User: What chemical problem does this site on a thioredoxin family protein from Gammaproteobacteria pose for a nanobody?
Target: AGQPVLLDWYADWCISCKVIEHEVLNAAQVQPQLAAFKLLRFDISASNAEQRSLLDRYQLFGPPALLFFAANGSEITADRVIGEINAGEFAQILTRVRGKLGL
Starting nanobody: QVQLQESGGGLVQAGDSLRLSCTTSGSTSILFIMGWFRQAPGEEREFGASINFVGFTDYADSVKGRFTISRDNAKNTVYLQMNSLKAEDTAVYYCAALPIGLGDFRRGAEYWGQGTQVTVSS

This is the structural model for those sequences.
Amino acid sequence: AGQPVLLDWYADWCISCKVIEHEVLNAAQVQPQLAAFKLLRFDISASNAEQRSLLDRYQLFGPPALLFFAANGSEITADRVIGEINAGEFAQILTRVRGKLGL
Amino acid sequence: QVQLQESGGGLVQAGDSLRLSCTTSGSTSILFIMGWFRQAPGEEREFGASINFVGFTDYADSVKGRFTISRDNAKNTVYLQMNSLKAEDTAVYYCAALPIGLGDFRRGAEYWGQGTQVTVSS
């Protein structure tokens, strides 16, 4: 079996993405909970047609976005993180998502 | 543009093994569930096996235990190892891909290869 996935929609030009990485994903209250997930980054810095089409398919405007998938590939859409979030809020989301996944 | 390129089909004897490969082009393969469907003459295309980026696998009952799917993310390639082949495994095998979360791979995929013939003689 695989791990559940946290999919990180990211771009080099996205200042909020860098803030999330440094202040949220690396936070002490968040890091232990992330161990349950495979963290995947989808880099959309090029902003090409393929990347824009995928954003539309996932109903996303752009980065930053953090999407959760069960190991079987099913998305937990209720818990998407769109835009900026602080570490405390994200820790609460992680607790909720892990609860839904039996983790 | 996503393209899937299959290889490895052929004619084998019952009981033999065969390995299929499928390579993905394009920039988005990290997001794909990939796998194989097959279609015997006169039948509908049916799900065979799938694997996502993190290694979660799924198999049709008819091939479970005999077929093994694996994935090399560095090469953007998916493999189907088919052991203990039977005459009923004769079919065109299609590589397929679906972005994660955007559907149920068992019911169908978005991107398809051209197919490779596997024929198992007795």
């Amino acid at each position: 079996a695989g791990q559940p996935v946290l999919l990180d929609w990211y771009a080099d030009w996205c200042i909020s993405c860098k803030v999330i990485e440094h202040e949220v994903l690396n936070a002490a209250q968040v890091q232990p909970q992330l161990a349950a997930f495979k963290l995947l980054r989808f880099d959309i810095s090029a902003s090409n047609a393929e990347q824009r089409s995928l954003l539309d398919r996932y109903q996303l405007f752009g980065p930053p976005a953090l999407l959760f998938f069960a190991a079987n590939g099913s998305e937990i859409t209720a818990d998407r993180v769109i835009g900026e979030i602080n570490a405390g809020e994200f820790a609460q989301i992680l607790t909720r998502v892990r609860g839904k996944l039996g983790l | 543009q996503v393209q899937l390129q299959e290889s490895g089909g052929g004619l084998v004897q019952a009981g033999d093994s065969l390995r299929l490969s499928c390579t993905t082009s394009g920039s988005t393969s990290i997001l794909f569930i990939m796998g194989w469907f097959r279609q015997a003459p006169g039948e509908e295309r049916e799900f065979g096996a799938s694997i996502n980026f993190v290694g979660f696998t799924d198999y049709a009952d008819s091939v479970k235990g005999r077929f093994t799917i694996s994935r090399d993310n560095a090469k953007n390639t998916v493999y189907l190892q088919m052991n203990s082949l039977k005459a009923e495994d004769t079919a065109v095998y299609y590589c397929a891909a679906l972005p994660i979360g955007l559907g149920d791979f068992r019911r169908g995929a978005e991107y398809w290869g051209q197919g490779t013939q596997v024929t198992v003689s007795s």

Expert: The nanobody must cover greasy strand residues, including the target's Val5, Leu7 and Phe42, while accommodating charged Glu50 and Arg57 on a neighboring helix. Every structure and binding outcome here comes from computation, not experiment. Numbering is sequential along each chain, without an antibody scheme.

User: The first step mutates the nanobody's CDR1 with L31Q. What happens?

Expert: Predicted affinity decreases sharply. Leu31 rests against the target's Leu7 and Phe42, whereas the glutamine variant cannot be placed reliably. A polar amide probably suits that greasy patch poorly.

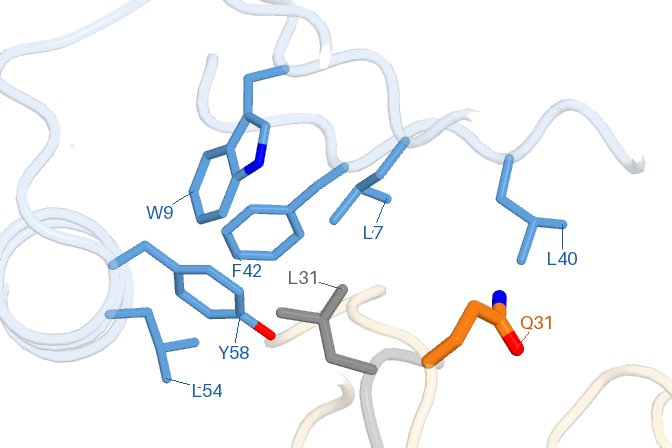
L31Q beside the target's Leu7 and Phe42, with the old side chain gray, the new one orange and target residues blue. Here and below, any dashes link polar atoms that lie close in one sampled model; the text counts only contacts that most of the models share.

User: What about S27N/F56L/G108N?

Expert: It comes out ahead in the prediction and becomes the parent, the design that later mutations build on. In CDR1, Ser27 only grazes the target, while Asn27 hydrogen-bonds to the target's Asp43 backbone. In CDR2, Leu56 gives up Phe56's contacts with target Ala71 and Asn72, and position 108 in CDR3 stays off the interface. The new bond may help, but no mutation is isolated.

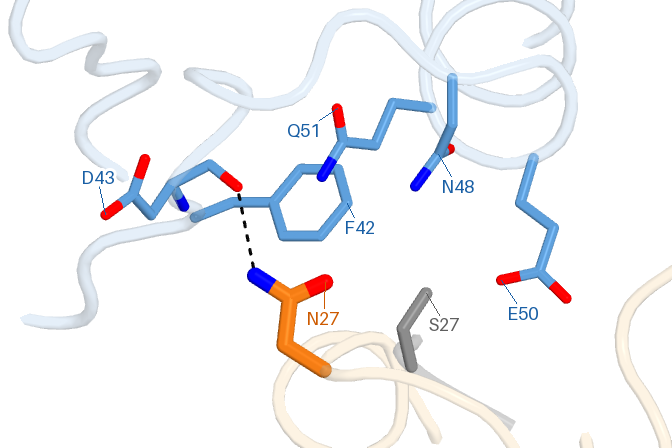
S27N near the target's Phe42, Asp43 and Glu50.

User: And M34I/L98A, in CDR1 and CDR3?

Expert: The pair is predicted to destabilize the complex greatly. Neither position touches the target steadily, before or after, yet the nanobody shifts and its Thr28 leaves target Leu54. The effect is presumably indirect.

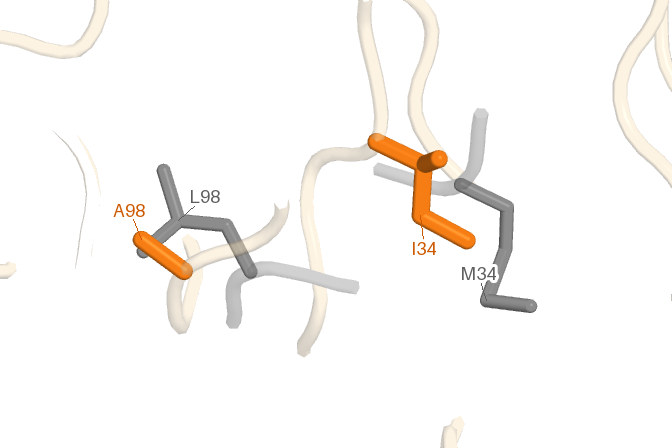
M34I/L98A, with no target residue close enough to draw.

User: How does P99K/G101Q in CDR3 fare?

Expert: It is expected to hurt badly. In the parent, Pro99 lies against target Tyr58, and Gly101 forms a backbone hydrogen bond with target Gly73. The variant has no dependable placement. Proline's rigidity or glycine's compactness may be needed here.

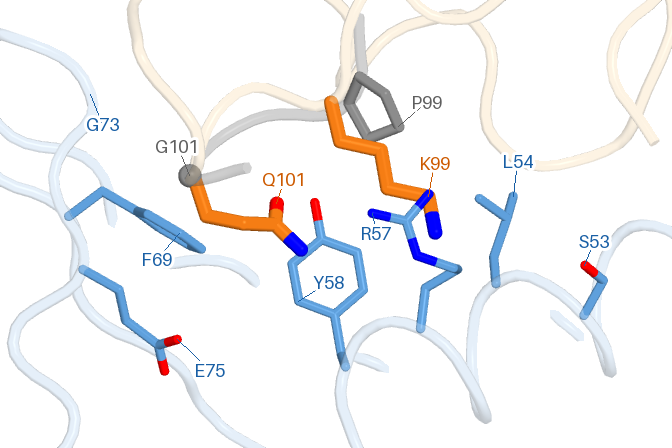
P99K/G101Q laid onto the parent's pose, near the target's Tyr58 and Gly73.

User: What does N27M/L31V/I100W do?

Expert: Predicted affinity decreases. Met27 trades the bond to target Asp43 for contact with Glu50. The shorter Val31 meets target Leu40 instead of Leu7, Trp9, Phe42 and Leu54, while Trp100 in CDR3 keeps Ile100's contacts and adds target Gly73. The nanobody also shifts, so the cause is uncertain.

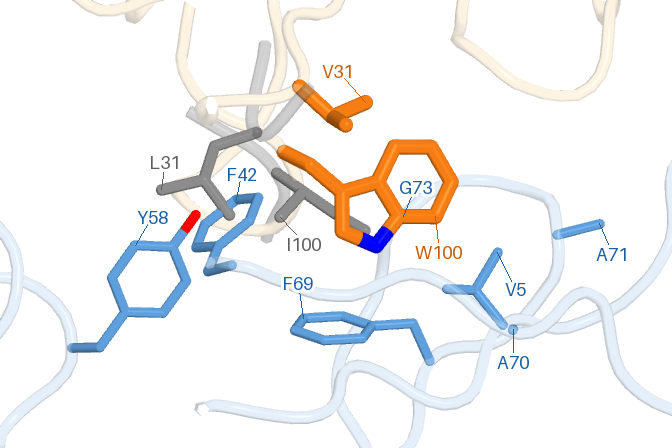
L31V and I100W near the target's Val5, Phe42 and Phe69.

User: And N27V/L31F/I100M?

Expert: The prediction is essentially unchanged, and the parent stays. Val27 swaps the Asp43 bond for contact with the target's Phe42, Glu50 and Leu54. Phe31 keeps target Leu7 and Phe42, exchanging Trp9 and Leu54 for Tyr58, and Met100 additionally reaches Leu7. Gains and losses may cancel.

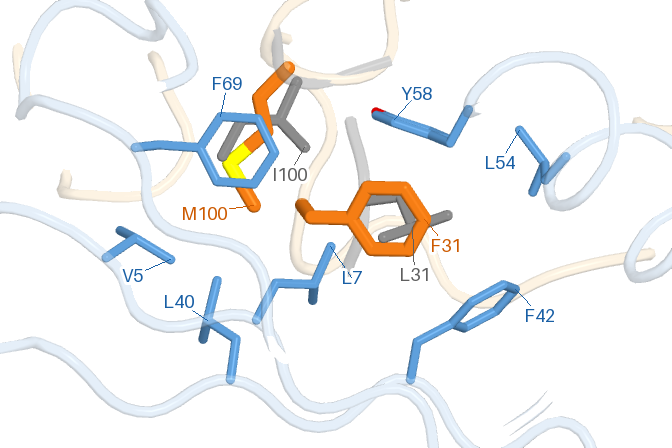
L31F and I100M near the target's Leu7, Phe42 and Tyr58.

User: What about L98A alone?

Expert: It comes out far behind in the prediction. Neither side chain contacts the target steadily, but the nanobody's Leu31 loses target Leu54, and Ile100 loses target Val5. Leu98 may support the loops in this parent.

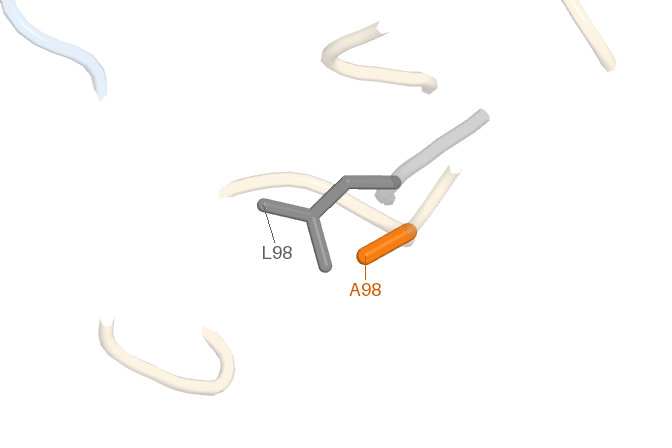
L98A, with no target residue within drawing range.

User: How about I33D/M34I in CDR1?

Expert: This pair is predicted to stabilize the complex and is carried forward. Both positions stay off the target, but the backbone of the nanobody's Gly26 gains hydrogen bonds to target Asn48 and Gln51, and Thr28 regains contact with Glu50. CDR1 may settle differently, though neither mutation can be credited alone.

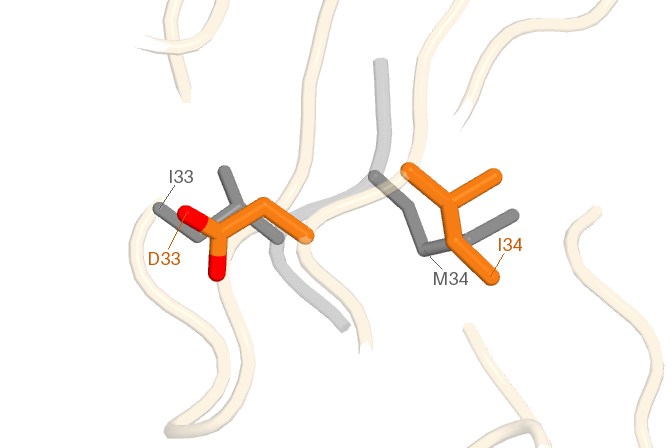
I33D/M34I, with no target residue near enough to show.

User: What does T28I do to that parent?

Expert: It is expected to hurt. Like threonine, isoleucine at this CDR1 position touches the target's Phe42, Glu50 and Leu54, but Gly26 loses its bond to target Gln51. A small hydroxyl-bearing residue may better suit this partly polar edge.

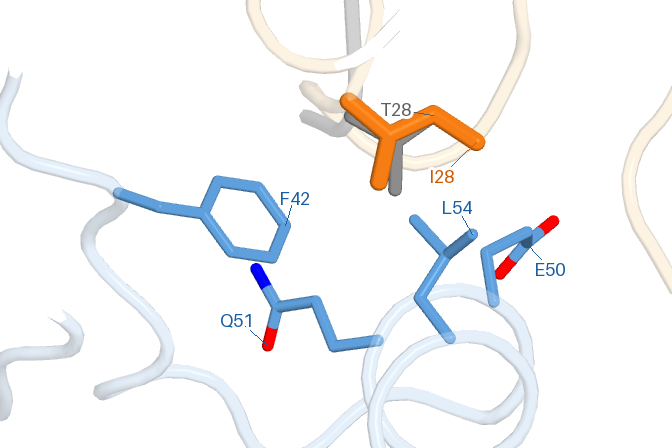
T28I among the target's Phe42, Glu50, Gln51 and Leu54.

User: And G26N/F53L?

Expert: The variant falls behind in the prediction. Asn26 bonds to target Glu50, replacing glycine's backbone bonds to Asn48 and Gln51. In CDR2, Leu53 still meets target Val5 and Leu40, but offers less surface than phenylalanine. Either change could be responsible.

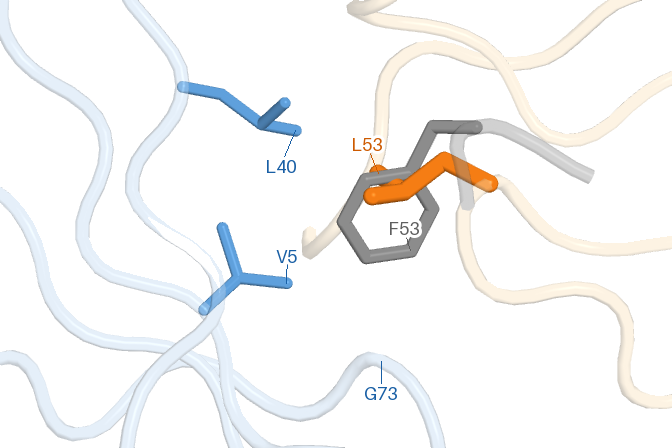
F53L beside the target's Val5 and Leu40.

User: What happens with L31M/F53M/V54W?

Expert: Predicted affinity drops steeply. Met53 keeps target Val5 and Leu40, and Trp54 exchanges valine's contact with target Lys38 for a broad patch including Gln3 and Ala71. However, the nanobody shifts, and Met31 leaves leucine's hydrophobic cluster, merely brushing target Tyr58. The added CDR2 contacts apparently cannot compensate.

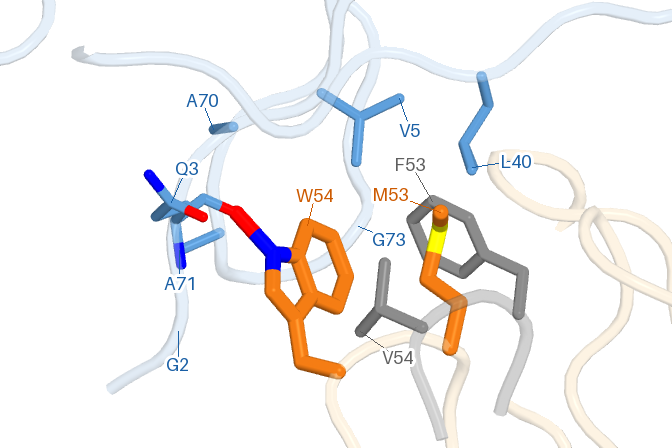
F53M and V54W near the target's Gln3, Val5, Leu40 and Ala71.

User: And L31F by itself?

Expert: It is predicted to destabilize the complex strongly. Phe31 keeps the target's Trp9, Phe42 and Leu54 but exchanges Leu7 for Ile44, and Gly26 loses its bond to target Gln51. Shape seems to matter beyond hydrophobicity. The ring's earlier, neutral result came with companion mutations and a different parent.

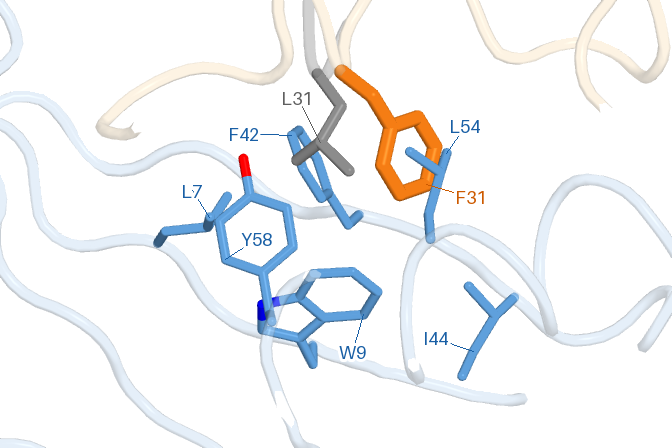
L31F among the target's Leu7, Trp9, Phe42, Ile44 and Leu54.

User: How does F32Y/F53W/Y111N compare?

Expert: It lands far behind in the prediction. Trp53 adds target Phe69, but Tyr32 in CDR1 loosens phenylalanine's contact with target Leu54, and Asn111 in CDR3 loses tyrosine's faint touch there. The nanobody's framework Val2 also leaves target Glu50 and Leu54, so a weaker hold on this helix is a plausible cause.

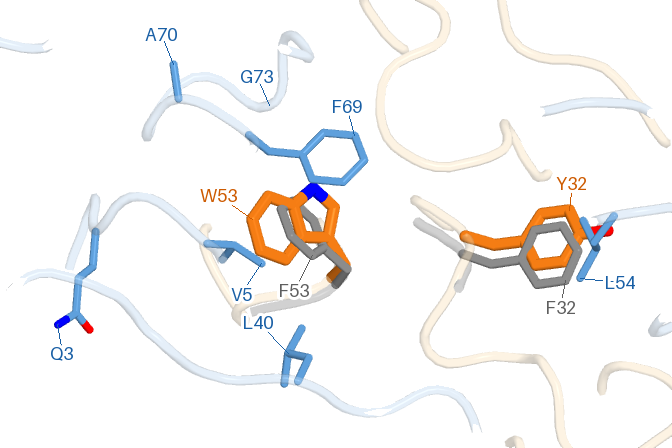
F32Y and F53W near the target's Val5, Leu54 and Phe69.

User: What about I30V/F32I in CDR1?

Expert: It is expected to hurt a great deal. Val30 only skims target Phe42, which Ile30 contacts steadily, and Ile32 loses target Leu54 as the nanobody shifts. The smaller side chains probably fall short of their partners.

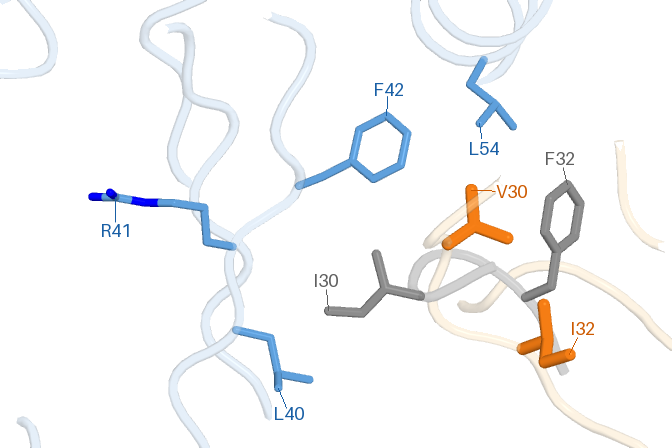
I30V/F32I near the target's Phe42 and Leu54.

User: And G101F?

Expert: Predicted affinity decreases markedly. Where glycine lightly touches the target, the ring presses against its Val5, Phe69 and Gly73, while the nanobody's Ile100 loses Phe69. The added bulk seems to displace a useful neighbor.

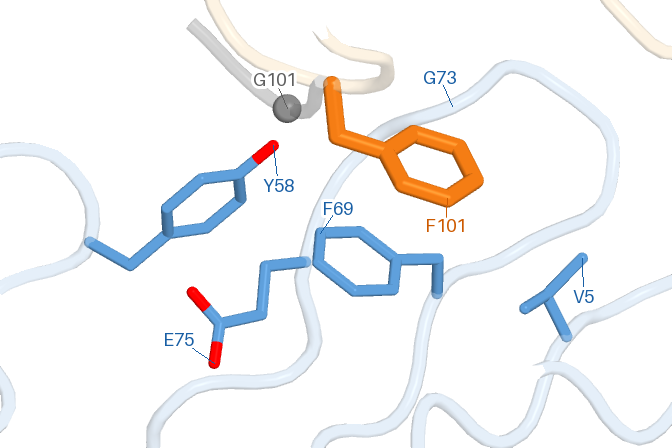
G101F near the target's Val5, Phe69 and Gly73.

User: What does L98A do on the current parent?

Expert: Here it comes out ahead in the prediction and is kept. Position 98 still makes no steady contact. Gly26 loses its bonds, but Leu31 gains a backbone bond to target Tyr58, Asn52 bonds to target Asn72's backbone, and Phe53 reaches target Phe69. This variant differs from the earlier M34I/L98A one only by I33D, suggesting that alanine's effect depends on position 33, though the contacts do not show how.

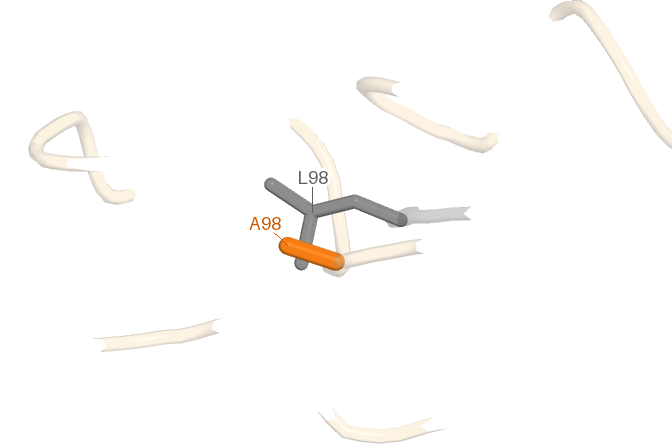
L98A, with no target residue close enough to appear.

User: Which design is best overall, and what does this target want?

Expert: The best carries S27N/I33D/M34I/F56L/L98A/G108N and is predicted to bind far better than the start, with a confidently modelled interface.
Final nanobody: QVQLQESGGGLVQAGDSLRLSCTTSGNTSILFDIGWFRQAPGEEREFGASINFVGLTDYADSVKGRFTISRDNAKNTVYLQMNSLKAEDTAVYYCAAAPIGLGDFRRNAEYWGQGTQVTVSS

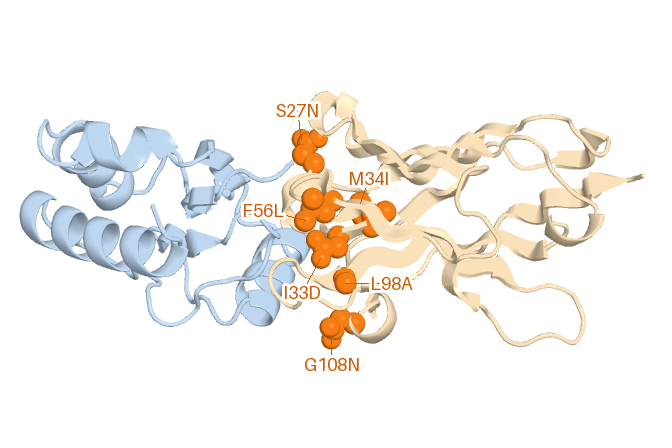
The final complex, with the target pale blue, the nanobody pale orange and side chains that differ from the start as orange spheres.

The predictions favor a closely fitted hydrophobic CDR1: Leu31 against the target's Trp9, Phe42, Leu54 and Tyr58, flanked by Ile30 and Phe32, with small, polar Thr28 at the edge. In CDR2, aromatic Phe53 covers target Val5, Leu40 and Phe69. In CDR3, Pro99 and hydrophobic Ile100 meet target Tyr58, while compact Gly101 bonds backbone to backbone with target Gly73 and Glu75. The nanobody's acidic Glu110 forms a salt bridge with target Arg57. Support for positions 30, 32, 53 and 99 comes only from combined mutations, and Glu110 is never varied.

The predictions disfavor glutamine or a lone phenylalanine substitution at nanobody position 31, isoleucine at 28 and bulk at 101. Positions off the interface also count, and Ala98 is favored only alongside Asp33 and Ile34.